# Side-chain changes in a minibinder against adenosylcobinamide kinase

Target, bacterial adenosylcobinamide kinase: MTKTIFITGGARSGKSRFAEELAQRFGAPLGYLATAQTLDDEMAERVGKHRLRRGDAWQTIEEPLHLSRALATCDGTCNAILVDCLTLWLSNLLFHYEEQSDDAEARILEDVHRLTAALREMQTPVIVVSNEVGQGIVPENRLARRFRDIAGQANQILAAMADEVHVVISGIPLRLK

Starting minibinder, 67 residues: SRLFILVQILFFILADDDEAQELYQEFERQYQEHAGDKEEQEKILEWFFSELQLIMLDDDDDDDDDQ

Here is the predicted structure of the unmutated complex.
Amino acid sequence: MTKTIFITGGARSGKSRFAEELAQRFGAPLGYLATAQTLDDEMAERVGKHRLRRGDAWQTIEEPLHLSRALATCDGTCNAILVDCLTLWLSNLLFHYEEQSDDAEARILEDVHRLTAALREMQTPVIVVSNEVGQGIVPENRLARRFRDIAGQANQILAAMADEVHVVISGIPLRLK
Amino acid sequence: SRLFILVQILFFILADDDEAQELYQEFERQYQEHAGDKEEQEKILEWFFSELQLIMLDDDDDDDDDQ
């Protein structure tokens, strides 16, 4: 059975370490799908080095925008894929669509739904890491408020379709689903 | 610069993080120090953007030495 695992937490919560531990249970080879935009070779090396430090079982795939396509391409090439992270992907999409459309939010949510459809079609287990955004502090500006609303909706959509959901707080994972 | 859009979003996400706050103070200092030098200011912005992304990825210090 195909499995989607959704992991949330704040910055420095330990969510990526927990996600890596879960992925490693599926055995090498493993895929690390990085959504960070690497502006230079030093950044790309640091992202790759992060996973190599935890073992050489990982292959890094950098894809800041076309997440559903990257997942489909990697399907069947490894025993699990860790997507790190959904929140960065959403910020990349907002940046991408903001100058192209008055409907950036709608376009982003269409891509999120496309992602869930792609996840349902995967044969390879996928672990998706996301940040909790908009918990507590009121955003200071319109852009931040828009992003908080988008990220909140995306997290709800992913959590609803995932087979397992975990939140990590201060290094401690709690299974929610 | 359009990169400011991404930096603002990332810093909003990380507003509670002590390291992000320290990086912001250094970013602001360097950015103002190079007022009038748009090329250097863009490099400083790219540096800040890259560091914020690494915090988002829950990245431990690169010089973690127990390995």

Binder helix 1 lies against a largely hydrophobic target surface that includes Phe95, Leu143 and Phe147. Helix 3 runs past the target's Met43 and Leu88, and an acidic tail follows, beginning beside the target segment from Arg12 to Ser16.

All structures and effects described here come from computational prediction and assessment of the interface, not from measurement. Each round changes binder residues in the working design, the best so far, and is judged against it.

## Helix 1 and the start of the tail

Round 1 combines Leu6Arg and Asp58Gly. Leu6 packs on the target's Ser91 and Phe95, while Asp58 hydrogen-bonds to the target backbone at Arg12 and Gly14 to Ser16. The modelled interaction is essentially unchanged, and the starting design stays. Arg6 keeps Phe95 and hydrogen-bonds to the target's Gln37 and Asn92, whereas Gly58 only grazes Ser16. A gain at one position may cancel a loss at the other.

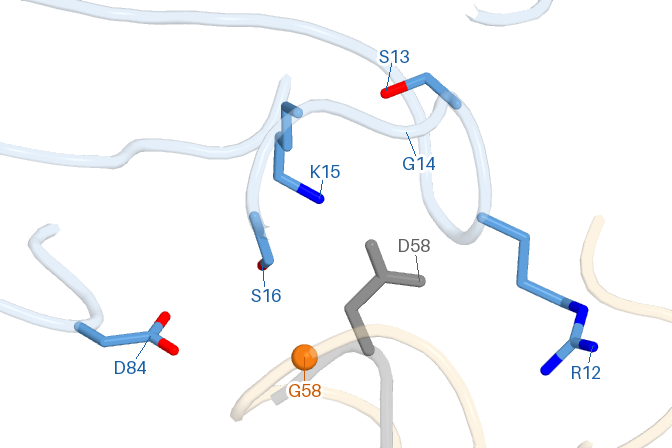
Asp58Gly beside target residues Arg12 to Ser16, with the old side chain gray, the new one orange and the target's residues blue. Here and below, any dashes link polar atoms that lie close in one sampled model; the description keeps to bonds found in a majority of the models.

Round 2 makes Phe12Trp and Ala15Arg. Phe12 sits against the target's Val133, Pro139, Ala144 and Arg148, and Ala15 has no steady partner. The predicted effect is positive, and both changes enter the working design. Trp12 meets the same residues, and Arg15 brushes the target's Gln135 and Ile137. The larger ring may cover this patch more fully, although the two contributions cannot be separated.

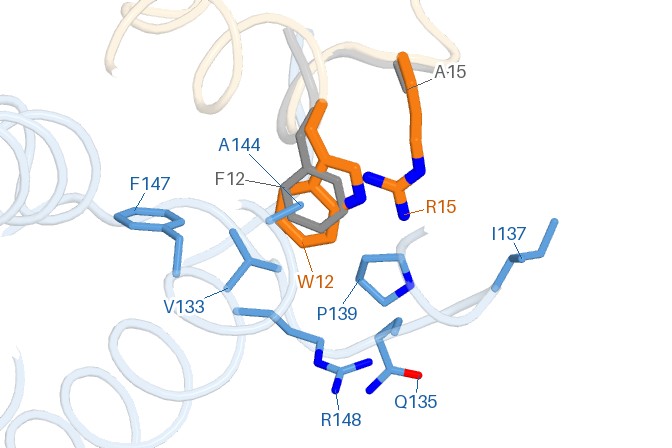
Phe12Trp and Ala15Arg with target residues Val133, Gln135, Ile137, Pro139, Ala144 and Arg148.

In round 3, Leu6Phe replaces the leucine on the target's Ser91 and Phe95, and Leu14Trp replaces one that barely reaches the target's Ala11. The modelled interaction gets weaker. Phe6 finds no new partner, and Trp14 packs on Ala11. Other helix 1 contacts shift in both directions, with Leu10 leaving the target's Leu88, so the added bulk may reseat the helix unfavorably.

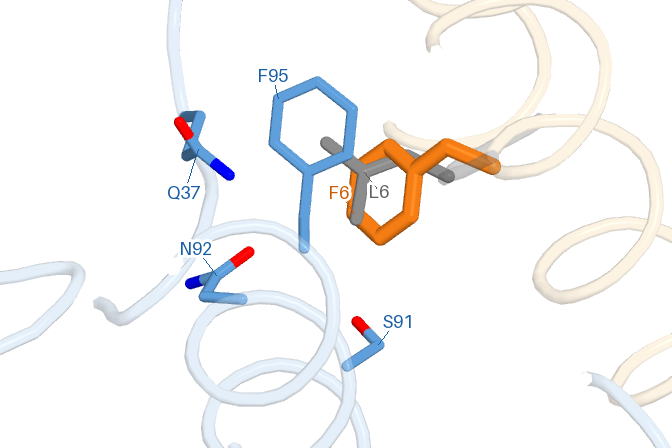
Leu6Phe among target residues Gln37, Ser91, Asn92 and Phe95.

Round 4 pairs Ile9Leu with Asp59Met. Ile9 contacts the target's Leu94, Leu143 and Phe147, while Asp59, in helix 4, only skims the target's Arg51. The modelled interaction gets stronger, and both changes are carried forward. Leu9 rests on Ser91 and Phe147, Met59 packs on the target's Val47 and His50, and the binder's Met56 gains a backbone hydrogen bond to the target's Asn131. Replacing a little-used charge with nonpolar packing plausibly helps, though Leu9 may contribute too.

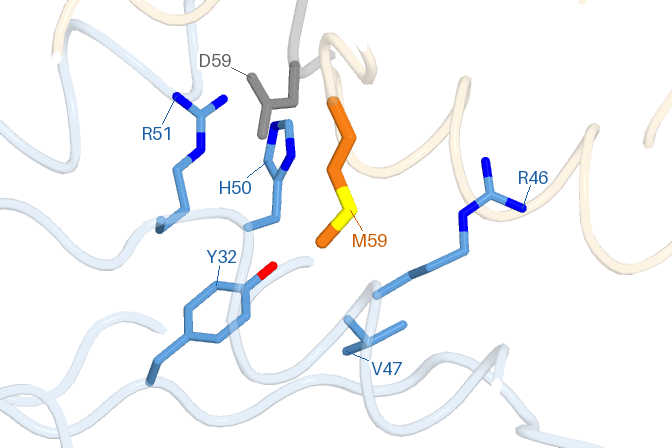
Asp59Met near target residues Tyr32, Val47, His50 and Arg51.

Round 5 revisits both positions with Leu9Tyr and Met59Ser, replacing the residues on the target's Ser91 and Phe147 and on its Val47 and His50. The predicted effect is strongly negative. Tyr9 reaches the target's Leu94, Leu143, Ala144 and Phe147, but Ser59 loses the methionine's packing, and the bond from Met56 to Asn131 disappears. Serine is probably too small, and tyrosine may crowd its site despite touching more residues.

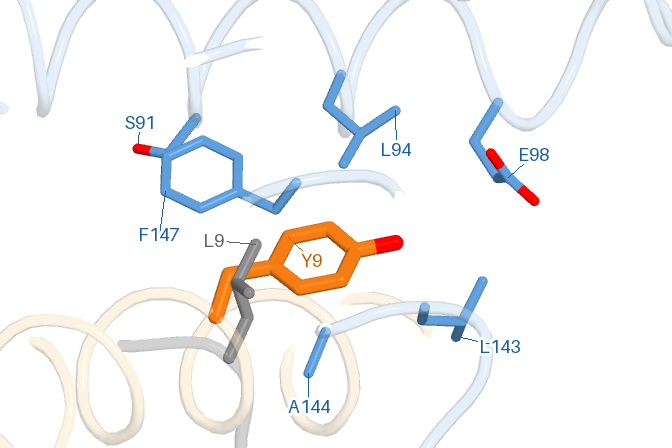
Leu9Tyr with target residues Ser91, Leu94, Leu143, Ala144 and Phe147.

## Helix 3 and the tail

Round 6 introduces Met56Gln and Asp65Glu. Met56 packs on the target's Thr87, Leu88 and Asn131, whereas Asp65 lies at the fringe of the target's Arg53. The modelled interaction becomes much weaker. Gln56 hydrogen-bonds to Asn131 and packs on Cys85 and Leu88, but loses Thr87, and Glu65 remains peripheral. The likelier cost is a polar amide in a site suited to methionine.

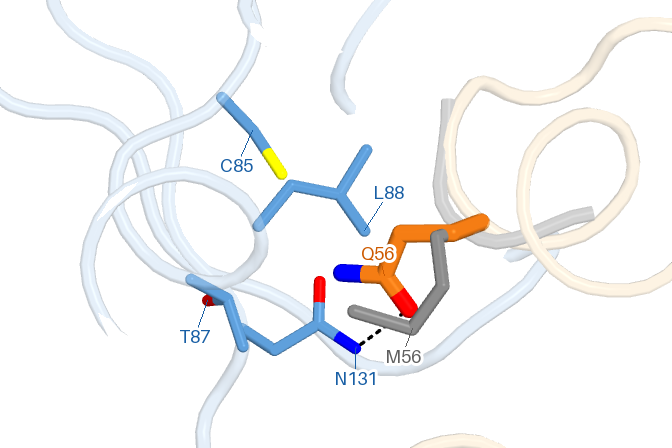
Met56Gln among target residues Cys85, Thr87, Leu88 and Asn131.

Round 7 tests Gln53Asn with Asp58Glu. Gln53 packs on the target's Ala36, Gln37 and Leu88 and bonds to the Gln37 backbone, while Asp58 bonds to the target backbone between Arg12 and Ser16. A large negative effect is predicted. Asn53 keeps its hydrogen bond but packs on Ala36 and Met43, and Glu58 forms a salt bridge with the target's Lys15. The binder's Leu6, Leu10 and Met56 each lose a contact, suggesting that the altered side-chain lengths disturb the wider fit.

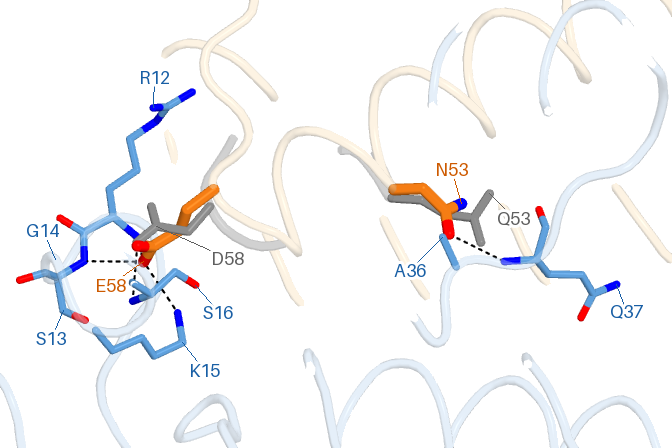
Gln53Asn and Asp58Glu with target residues Arg12 to Ser16, Ala36 and Gln37.

Round 8 repeats Gln53Asn at the contact with the target's Ala36, Gln37 and Leu88, now alongside Asp65Trp at the edge of the target's Arg53. The modelled interaction weakens. Asn53 retains Leu88 this time, and Trp65 packs on the target's Arg17. As in round 7, Leu10 leaves Leu88 and Met56 loses its bond to Asn131, which implicates the shorter side chain at 53 without proving it responsible.

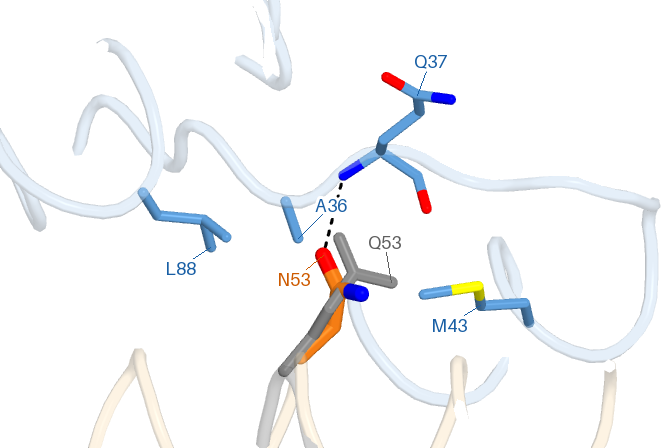
Gln53Asn beside target residues Ala36, Gln37, Met43 and Leu88.

Round 9 applies Ser50Asp, where serine rests on the target's Met43, and Gln53Phe, where glutamine bonds to the target's Gln37 backbone. The predicted effect is sharply negative. No reliable binding arrangement emerges, so new contacts cannot be assigned. A charge against methionine, or a bulky ring unable to make the hydrogen bond, could each be at fault.

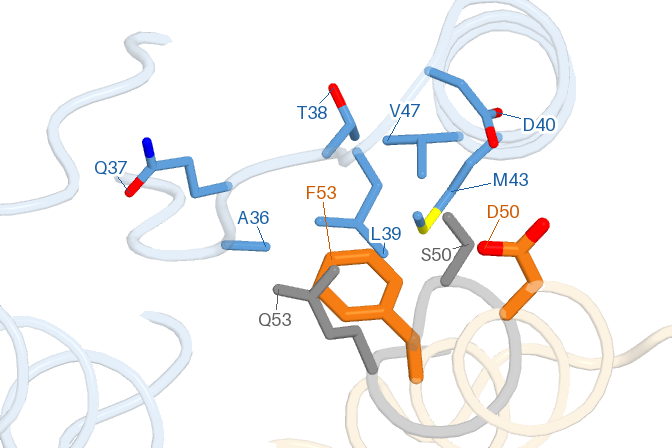
Ser50Asp and Gln53Phe with target residues Ala36 to Asp40, Met43 and Val47.

## Helix 1 and the leucine at the end of helix 3

Round 10 makes Arg2Val and Asp17Ser. Arg2 packs on the target's Phe95 and Glu99, bonding to the backbone of the first and forming a salt bridge with the second. Asp17 lightly contacts the target's Ala11 and Arg12. The modelled interaction gets weaker. Val2 preserves the packing but neither polar link, a likely source of the loss, and Ser17 has no steady partner.

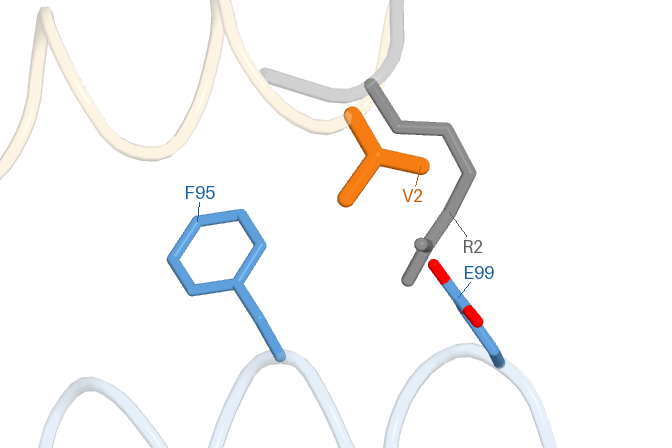
Arg2Val next to target residues Phe95 and Glu99.

Round 11 combines Leu6Met and Leu9Ala. Both leucines touch the target's Ser91, with Leu6 also on Phe95 and Leu9 on Phe147. The modelled interaction is far weaker. Met6 keeps only Phe95 and Ala9 only Phe147. Alanine probably leaves the hydrophobic surface underfilled, though the methionine may share the cost.

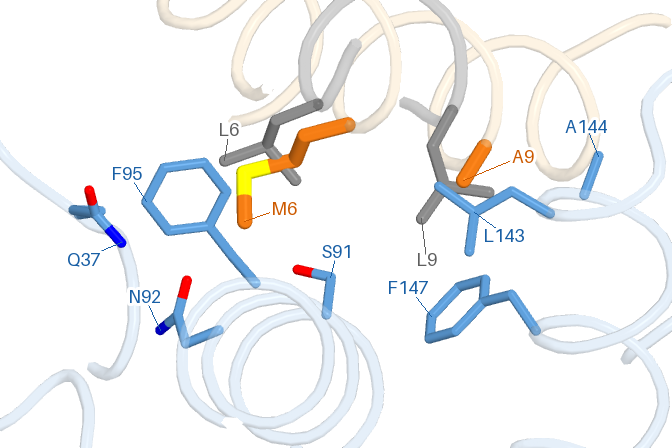
Leu6Met and Leu9Ala with target residues Ser91, Phe95, Leu143 and Phe147.

In round 12, Leu57Lys replaces a side chain packed on the target's Asp84 and Leu88, and Asp65Asn removes a charge barely reaching the target's Arg53. The predicted effect is large and negative. Lys57 keeps that packing and adds hydrogen bonds to the target's Tyr32 and Asp84 backbone, while Asn65 makes no steady contact. The new bonds may not repay the cost of taking a charged group out of water.

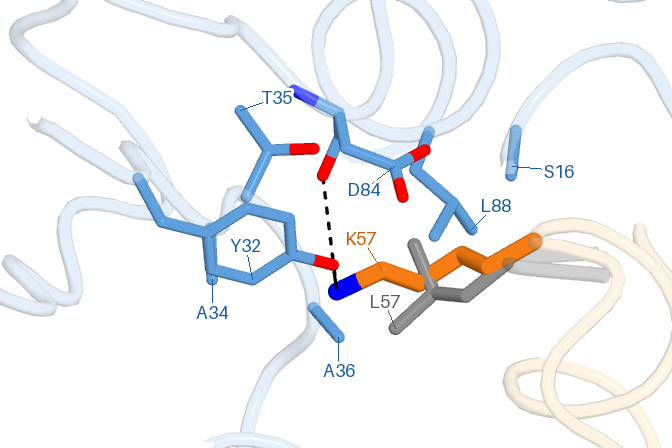
Leu57Lys among target residues Ser16, Tyr32, Asp84 and Leu88.

Round 13 makes two conservative changes, Ile13Val and Arg15Lys. Ile13 packs on the target's Phe147, and Arg15 brushes its Gln135 and Ile137. The modelled interaction weakens. Val13 still meets Phe147, while Lys15 has no steady contact. The contacts differ little, but both smaller side chains may cover less target surface.

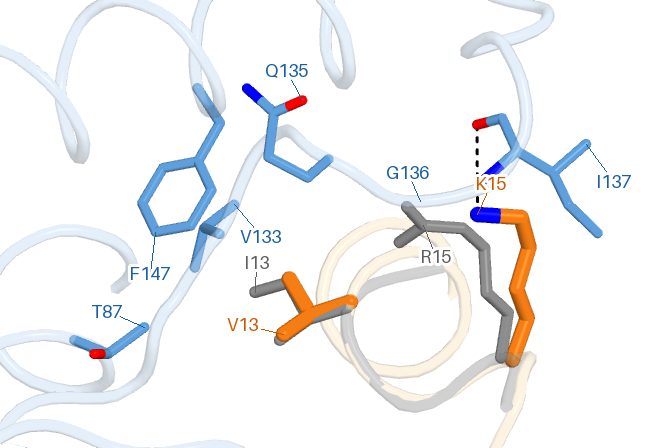
Ile13Val and Arg15Lys with target residues Gln135, Ile137 and Phe147.

## Interface margins and the surface around target Phe95

Round 14 pairs Ser50Ala, on the target's Met43, with Ile55Leu, where isoleucine hardly touches the target's Ala11. The predicted effect is negative. Ala50 stays on Met43, Leu55 packs on the target's Arg12, and the binder's Leu57 and Met59 gain contacts with the target's Arg51. These contacts do not explain the decline.

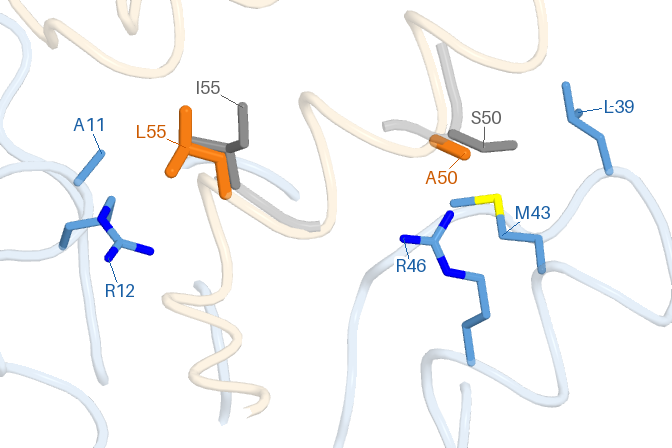
Ser50Ala and Ile55Leu with target residues Ala11, Arg12 and Met43.

Round 15 tests Leu14Met and Asp64Tyr, whose original residues only graze the target's Ala11 and Arg53, respectively. The result is a weaker modelled interaction. Met14 packs on Ala11, and Tyr64 remains marginal. No contact is clearly lost, though removing an acid near basic target residues may cost some long-range attraction.

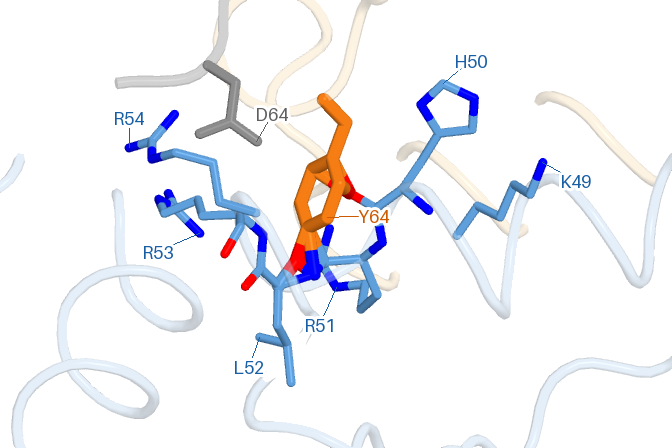
Asp64Tyr near target residues Lys49 to Arg54, with the old binder laid onto the new pose.

Round 16 introduces Ile5Arg and Leu6Arg. Ile5 now barely reaches the target's Leu143, and Leu6 packs on its Ser91 and Phe95. The modelled interaction gets stronger, and both changes are kept. Arg5 packs on Phe95 and forms a salt bridge with the target's Glu98, despite lying near the like-charged Arg146. Arg6 stays on Phe95 and bonds to Gln37 and Asn92, as in round 1, while the binder's Arg2 loses its packing. Arginine likely suits this surface because its stem can cover the ring while its tip reaches polar neighbors.

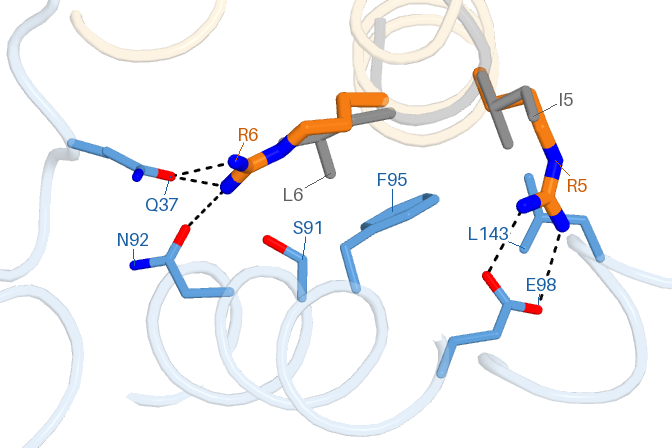
Ile5Arg and Leu6Arg with target residues Gln37, Asn92, Phe95 and Glu98.

## The resulting interface

The best design overall comes from round 16 and carries Ile5Arg, Leu6Arg, Ile9Leu, Phe12Trp, Ala15Arg and Asp59Met. Its interface is confidently predicted, and its modelled interaction is much stronger than that of the starting design.

Final sequence: SRLFRRVQLLFWILRDDDEAQELYQEFERQYQEHAGDKEEQEKILEWFFSELQLIMLDMDDDDDDDQ

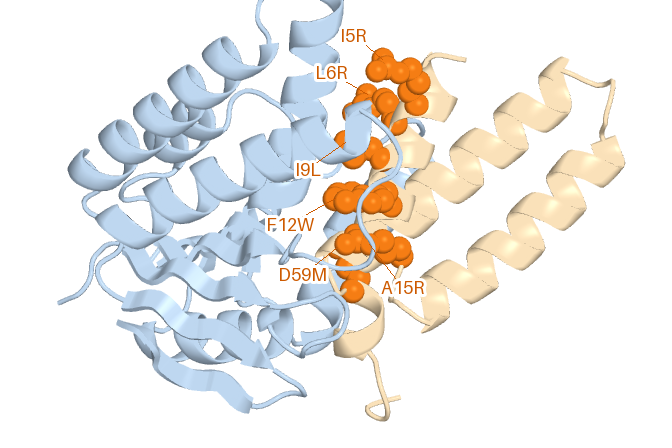
The whole final complex, with the target pale blue, the binder pale orange and side chains that differ from the start as orange spheres.

Because changes come in pairs, preferences at single positions remain inferences. On helix 1, the predictions favor arginines at 5 and 6 around the target's Phe95, medium aliphatic residues at 9 and 13 against Phe147, leucine at 10 on Leu88, and tryptophan at 12 over Val133 and Pro139. On helix 3, they favor glutamine at 53 for the target's Gln37 backbone, and nonpolar Met56 and Leu57 around its Leu88. Beyond that helix, aspartate at 58 suits the target backbone near Ser16, and methionine at 59 covers Val47 and His50.

The predictions argue against polar or charged side chains at 56 and 57, very small or bulky ones at 9, shortening or enlarging Gln53, and removing the polar links of Arg2 without replacement. Larger side chains at the marginal positions 14, 64 and 65 show no predicted benefit, and extra contacts appear worthwhile only when they preserve the fit along both helices.